Substitutions in an antibody against the molybdopterin synthase sulfur carrier subunit

The starting design was an antibody Fv modelled on the molybdopterin synthase sulfur carrier subunit from Actinomycetes. Its heavy chain (HC) lay across the target's strands, while its light chain (LC) helped hold the target's C-terminal tail. All structures and binding outcomes described here were computed rather than measured.

Target sequence: MQVIRVHYWAAARSAAGVAEEDVDVPGPVTLADLRADLVRRHPESDRLADVIKVCSVVIGDRPVSSSDPGSVLVEPGDTVEFLPPFAGG

Starting design: VH: QVQLVQSGAEVKKPGSSVKVSCKASGYNFTRHFMSWVRQAPGQGLEYLGIILARFSMANYNEKFKGRVTITADKSTSTAYMELSSLRSEDTAVYYCARHPDLRDDDDYGIDVWGQGTMVTVSS VL: DVVMTQSPLSLPVTLGQPASISCRSSQSLVSSDGDNQLYWFQQRPGQSPRRLIYKASNLASGVPDRFSGSGSGTDFTLKISRVEAEDVGVYYCMQSFVEPFTFGQGTKLEIK

Numbering is sequential along each chain and follows no antibody scheme. Antibody residues are marked HC or LC, and unmarked residues belong to the target.

In CDR-H2, HC L52, HC F55 and HC M57 gathered around L83, and HC R54 rested on W9 while forming a salt bridge with E81. In CDR-H3, HC L102 and HC R103 also lay against W9. Along the tail, HC F33, HC I50 and HC Y108 surrounded F86, and the backbone of CDR-L3 hydrogen-bonded to G88 and G89. This design was the first baseline, against which mutants were judged until one replaced it.

The first mutant combined HC R103->K with HC Y108->F. The arginine had touched W9 and made a backbone hydrogen bond to R13, and the tyrosine had lain along F86, A87 and G88. Computed binding went down. No reliable pose emerged, so although both substitutions were chemically conservative, neither could be singled out as the cause.

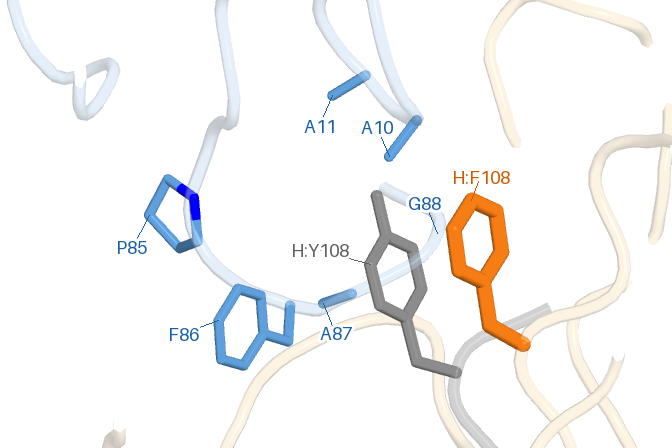
HC Y108->F is shown near target F86, A87 and G88, with the old side chain gray, the new one orange and target residues blue. Throughout, dashed lines are the polar contacts of just the one model drawn; some don't hold up in repeat predictions, and the text doesn't count them.

HC Y108->R changed only the tyrosine that bordered F86, A87 and G88. This mutant was predicted to bind far worse, and its placement was too uncertain to read contacts from. A flexible, charged side chain was probably a poor replacement for a flat ring against this uncharged stretch of tail.

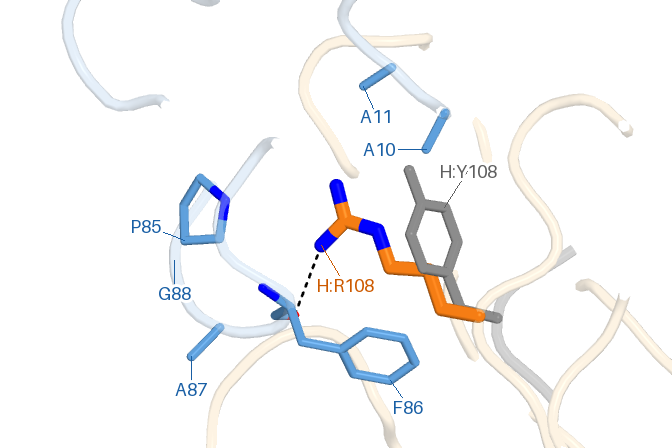
HC Y108->R is shown with target A10, A11 and P85 through G88.

HC D104->E and HC D105->T were made together in CDR-H3, where the aspartates had only grazed R13 and A10, respectively. Computed binding went up sharply, and the pair entered the baseline. HC E104 still hardly reached R13, but HC T105 and HC L102 gained backbone hydrogen bonds to it. HC R103 picked up H7, HC L52 shifted from L83 to W9, and HC L102 left W9. Removing a charge from this acidic loop may have let it settle more comfortably, though neither substitution was tested alone.

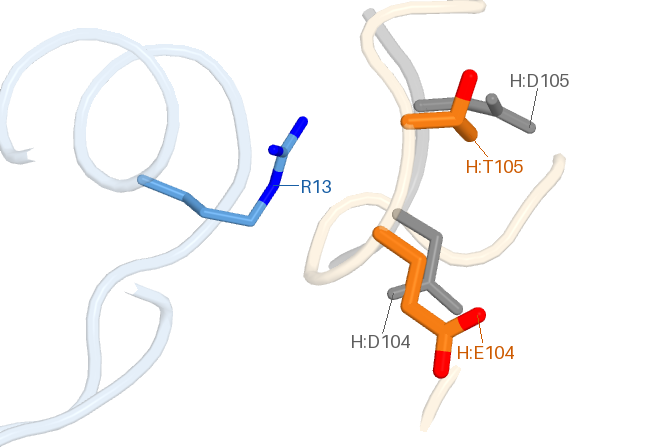
HC D104->E and HC D105->T are shown beside target R13.

HC F55->L replaced a CDR-H2 ring that now spanned W9, V58, E81 and L83. The substitution was expected to reduce affinity greatly. Leucine kept the other contacts but lost W9, suggesting that this patch of strands needed the reach of an aromatic ring as well as hydrophobicity.

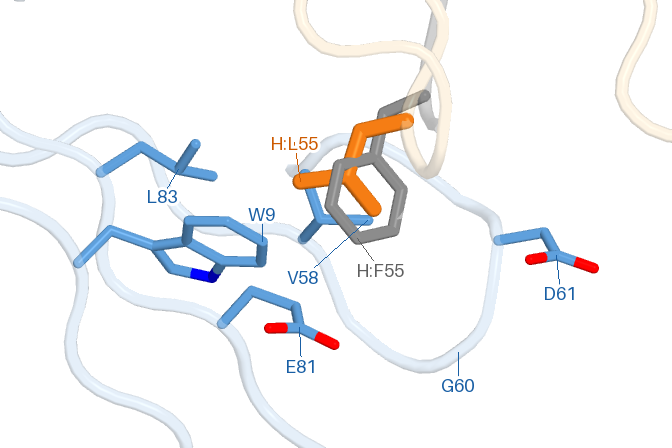
HC F55->L is shown among target W9, V58, E81 and L83.

HC F55->N put a small amide in place of the same ring over W9, V58, E81 and L83. Computed binding went down steeply. The model gave no dependable pose, but a short polar side chain would be expected to cover this largely nonpolar surface poorly.

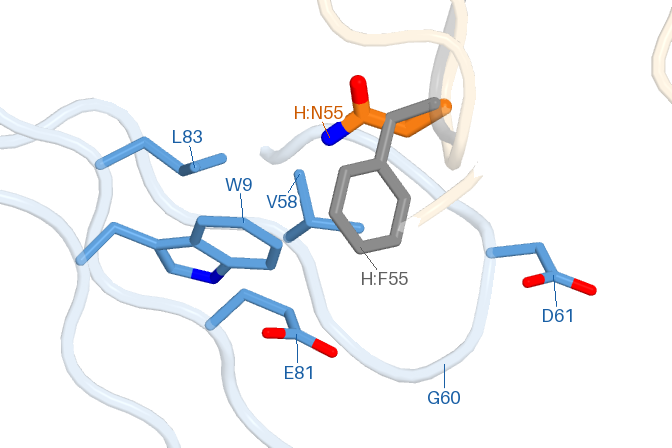
HC F55->N is shown with target W9, V58, D61, E81 and L83.

In CDR-L1, LC D33->E lengthened an acid that formed a salt bridge with R47. Predicted binding stayed about the same, and the baseline kept its aspartate. Glutamate preserved the bridge and also touched S14, so the charge seemed able to do its job at either length.

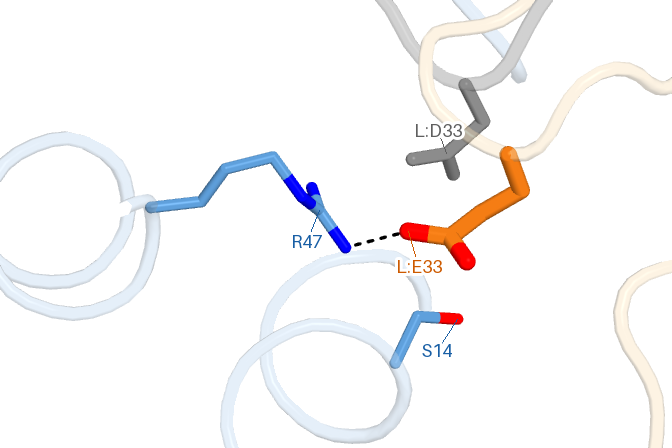
LC D33->E is shown next to target S14 and R47.

HC R31->F altered a CDR-H1 residue that had only brushed W9. It was predicted to impair binding. The phenylalanine did pack against W9, as did HC R54 and HC L102, but HC L52 moved from W9 to L83, and HC L102 lost its packing on A10 and its hydrogen bond to R13. The new contact may not have repaid that rearrangement.

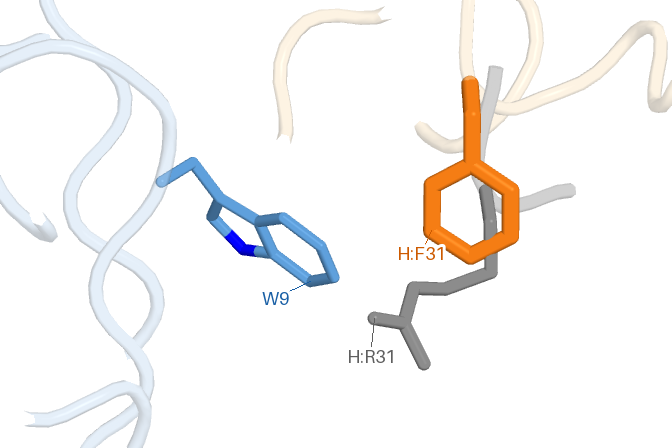
HC R31->F is shown beside target W9.

HC M57->T shortened a CDR-H2 side chain that rested on L83. The mutant was predicted to bind worse. Threonine scarcely reached the leucine, so methionine's long, nonpolar chain was probably needed to cover this edge of the patch.

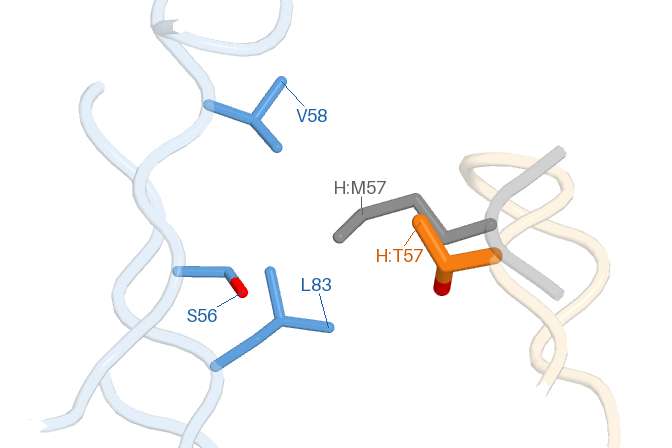
HC M57->T is shown with target S56, V58 and L83.

Another mutant paired HC F55->N with HC R103->L. The phenylalanine had covered W9, V58, E81 and L83, while the arginine had touched H7 and W9, hydrogen-bonded to R13 and formed a salt bridge with E20. The pair was expected to reduce affinity severely. Asparagine retained only V58, and leucine kept W9 and the backbone bond to R13 but gave up H7 and E20. A salt bridge from HC D106 to R13 also disappeared. Given its effect alone, HC F55->N could have accounted for much of the loss.

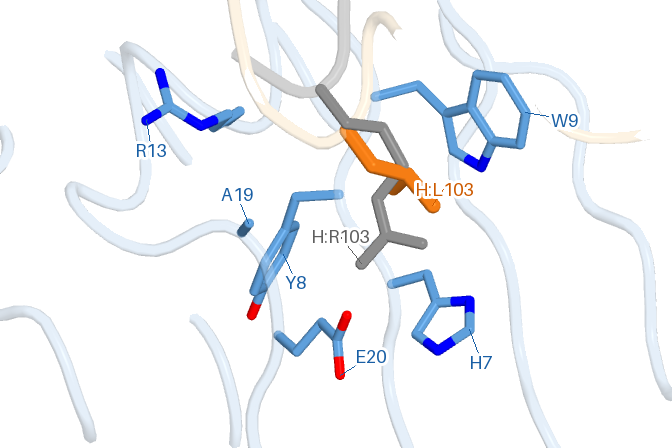
HC R103->L is shown among target H7, W9, R13 and E20.

LC S96->I enlarged a CDR-L3 residue whose backbone was hydrogen-bonded to that of G88. Computed binding was essentially unchanged, and serine was retained. Isoleucine made the same bond, although HC M57 slipped off L83. The position was probably tolerant because its contact ran through the main chain.

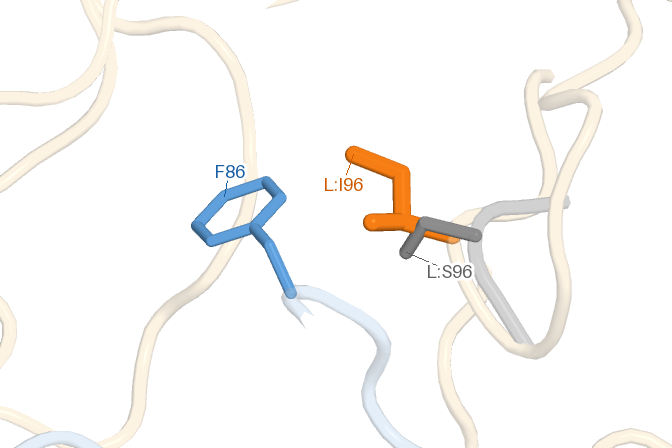
LC S96->I is shown near target F86.

HC L102->A trimmed a CDR-H3 residue that packed against A10 and F86 and made backbone hydrogen bonds with A10 and R13. It was predicted to improve binding and was carried into the baseline. Alanine kept the bond to A10 and sat against W9. HC R54 also reached W9 and HC D106 settled on A10 and S14, while HC A102, HC T105 and HC D106 no longer bonded to R13. The smaller side chain may have allowed a closer fit around W9 and A10.

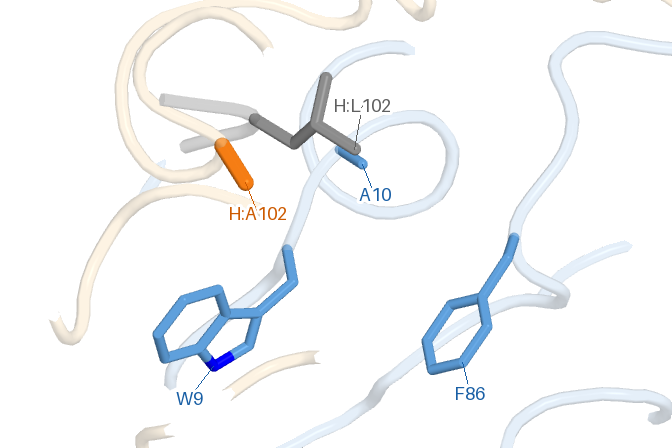
HC L102->A is shown with target W9, A10 and F86.

HC A102->F then placed a ring where the alanine touched W9 and bonded to A10. This mutant was predicted to bind much worse. Phenylalanine contacted W9, A10, L83 and F86, but the backbone bond to A10 was gone, as were hydrogen bonds from HC R103 to Y8 and from HC D106 to S14. Its bulk likely pushed the loop out of register, at a cost that extra packing could not offset.

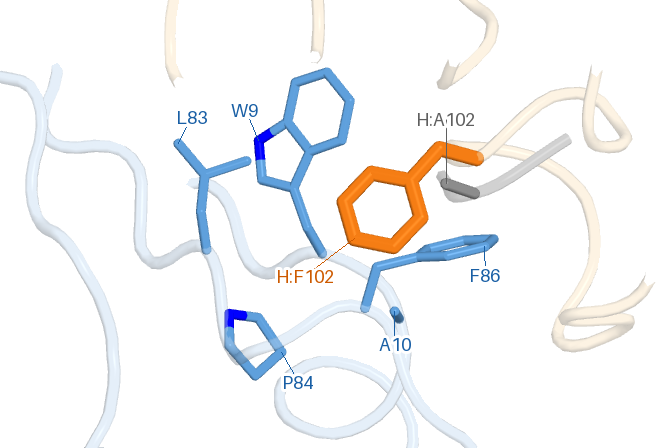
HC A102->F is shown among target W9, A10, L83 and F86.

HC R31->I put a branched hydrophobic residue in place of the arginine at the fringe of W9. Computed binding went down. Isoleucine packed against W9, and HC R103 lost its hydrogen bond to the Y8 backbone. As with phenylalanine here, pressing on W9 from CDR-H1 appeared to disturb CDR-H3.

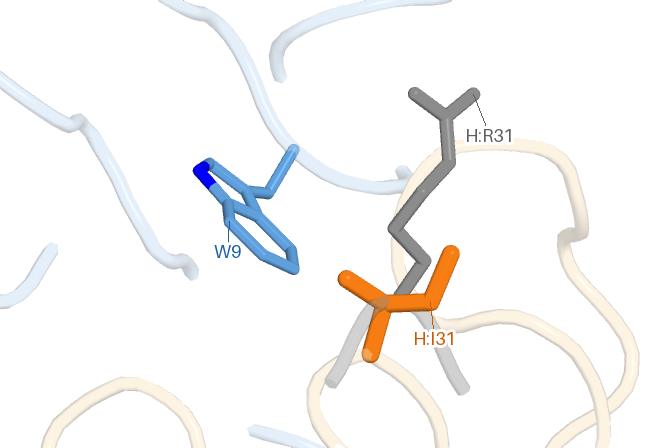
HC R31->I is shown next to target W9.

HC R103->Y replaced an arginine that by now lay on H7 and W9, hydrogen-bonded to the backbones of Y8 and A19, bonded through its own backbone to R13 and paired with E20. The change was expected to reduce affinity. In a shifted pose, tyrosine touched W9 and R13 and made a backbone bond with A10, while HC D106 left S14. A neutral ring presumably could not reproduce the polar network of the charged guanidinium group.

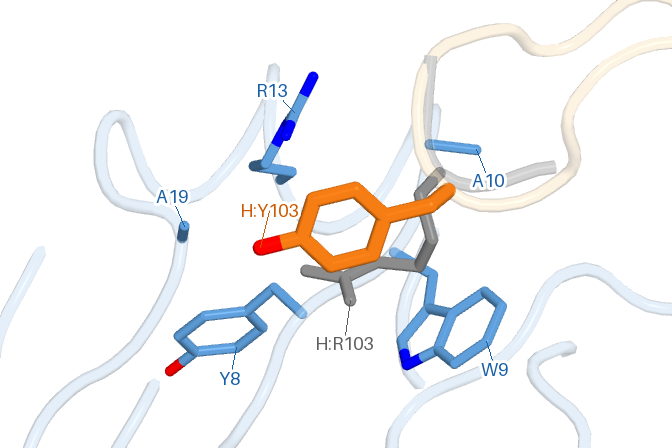
HC R103->Y is shown near target Y8, W9, A10, R13 and A19, with the old binder laid onto the new pose.

HC Y108->H shrank a ring that contacted A10, A11, F86, A87 and G88 and hydrogen-bonded to the A11 backbone. It was predicted to impair binding. Histidine kept only A10 and G88. Tyrosine's length and hydroxyl probably let it bridge the A11 region and the tail in a way the smaller ring could not.

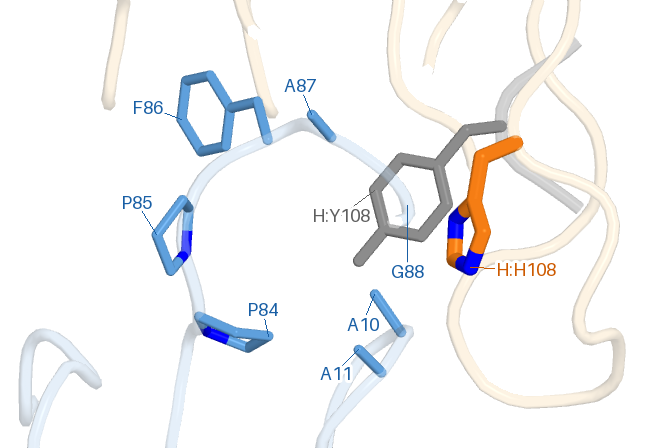
HC Y108->H is shown with target A10, A11, F86, A87 and G88.

LC Q37->Y exchanged a CDR-L1 glutamine resting on G88 for an aromatic residue. The substitution was expected to enhance affinity, and it joined the baseline. Tyrosine also lay on G88, and the salt bridge from LC D33 to R47, absent in the preceding baseline, reappeared. Glycine leaves its backbone exposed, and a flat ring may have covered it better than a flexible amide.

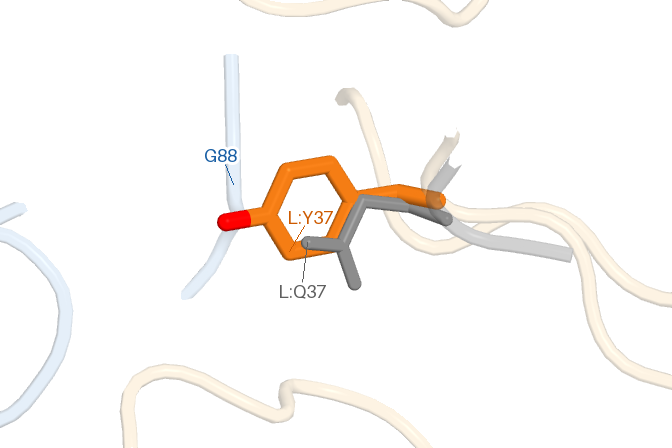
LC Q37->Y is shown beside target G88.

HC A102->E was combined with HC R103->Y, changing both the alanine at W9 and A10 and the arginine whose contacts included H7, W9, R13 and E20. Computed binding went down by a wide margin. Glutamate touched W9 and F86 without the backbone bond to A10, and tyrosine kept only H7 and W9. Because the tyrosine alone had cost less on an earlier baseline, an acid in these nonpolar surroundings probably added to the damage.

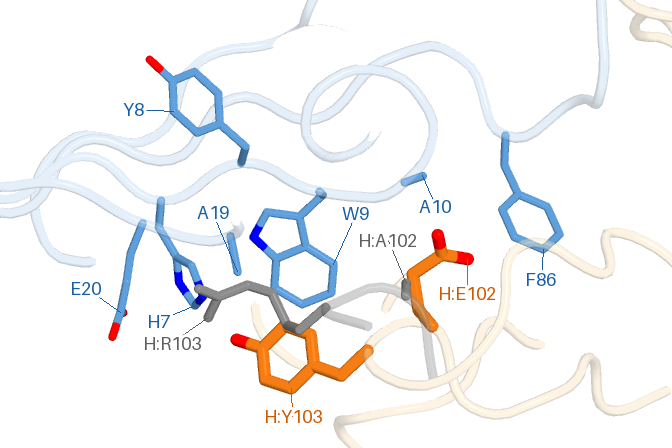
HC A102->E and HC R103->Y are shown among target H7, W9, A10, E20 and F86.

HC A102->T modestly enlarged the alanine that sat on W9 and bonded to A10. The mutant was predicted to bind far worse. Threonine packed against A10 and F86 and made a backbone bond to R13, much as leucine had, but it lacked the backbone bond to A10 that both leucine and alanine made. A polar branch so close to the main chain may have prevented that pairing.

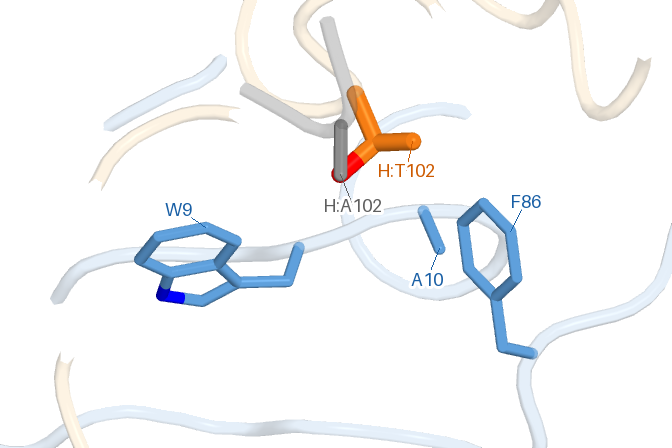
HC A102->T is shown with target W9, A10 and F86.

The best design of the series carried HC D104->E, HC D105->T, HC L102->A and LC Q37->Y. It was predicted to bind far better than the starting design, and its interface was modelled with confidence.

Final design: VH: QVQLVQSGAEVKKPGSSVKVSCKASGYNFTRHFMSWVRQAPGQGLEYLGIILARFSMANYNEKFKGRVTITADKSTSTAYMELSSLRSEDTAVYYCARHPDARETDDYGIDVWGQGTMVTVSS VL: DVVMTQSPLSLPVTLGQPASISCRSSQSLVSSDGDNYLYWFQQRPGQSPRRLIYKASNLASGVPDRFSGSGSGTDFTLKISRVEAEDVGVYYCMQSFVEPFTFGQGTKLEIK

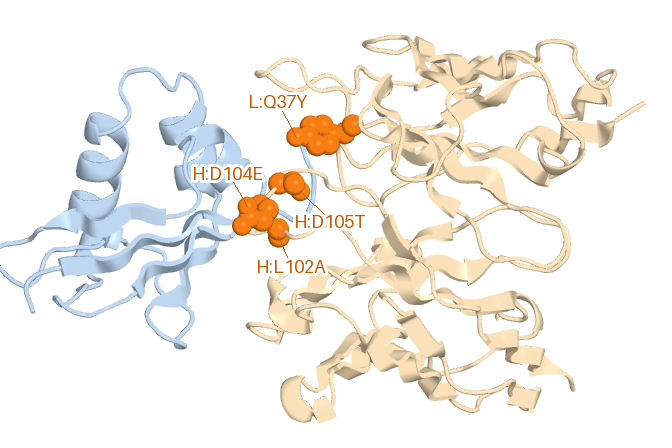
The final complex is shown with the target pale blue, the binder pale orange and the side chains that differ from the start as orange spheres.

Overall, the predictions favored nonpolar cover for the target's strands, with an aromatic ring at HC 55 reaching W9 and V58 and a long hydrophobic side chain at HC 57 on L83. In CDR-H3 they favored a small alanine at HC 102 that preserved backbone pairing with A10, arginine at HC 103 to engage E20 and the nearby backbone, and glutamate and threonine together at HC 104 and HC 105. The tail was best served by tyrosines at HC 108 and LC 37, alongside the backbone bonds of CDR-L3. Either acid sufficed at LC 33, opposite R47, and LC 96 accepted serine or isoleucine.

The predictions weighed against bulky aromatic, acidic or beta-branched residues at HC 102, smaller side chains at HC 55 and HC 57, hydrophobic residues at HC 31, and the tested replacements for HC R103 and HC Y108. Above all, they disfavored extra packing that came at the expense of the hydrogen bonds between CDR-H3 and the target's backbone at Y8 and A10.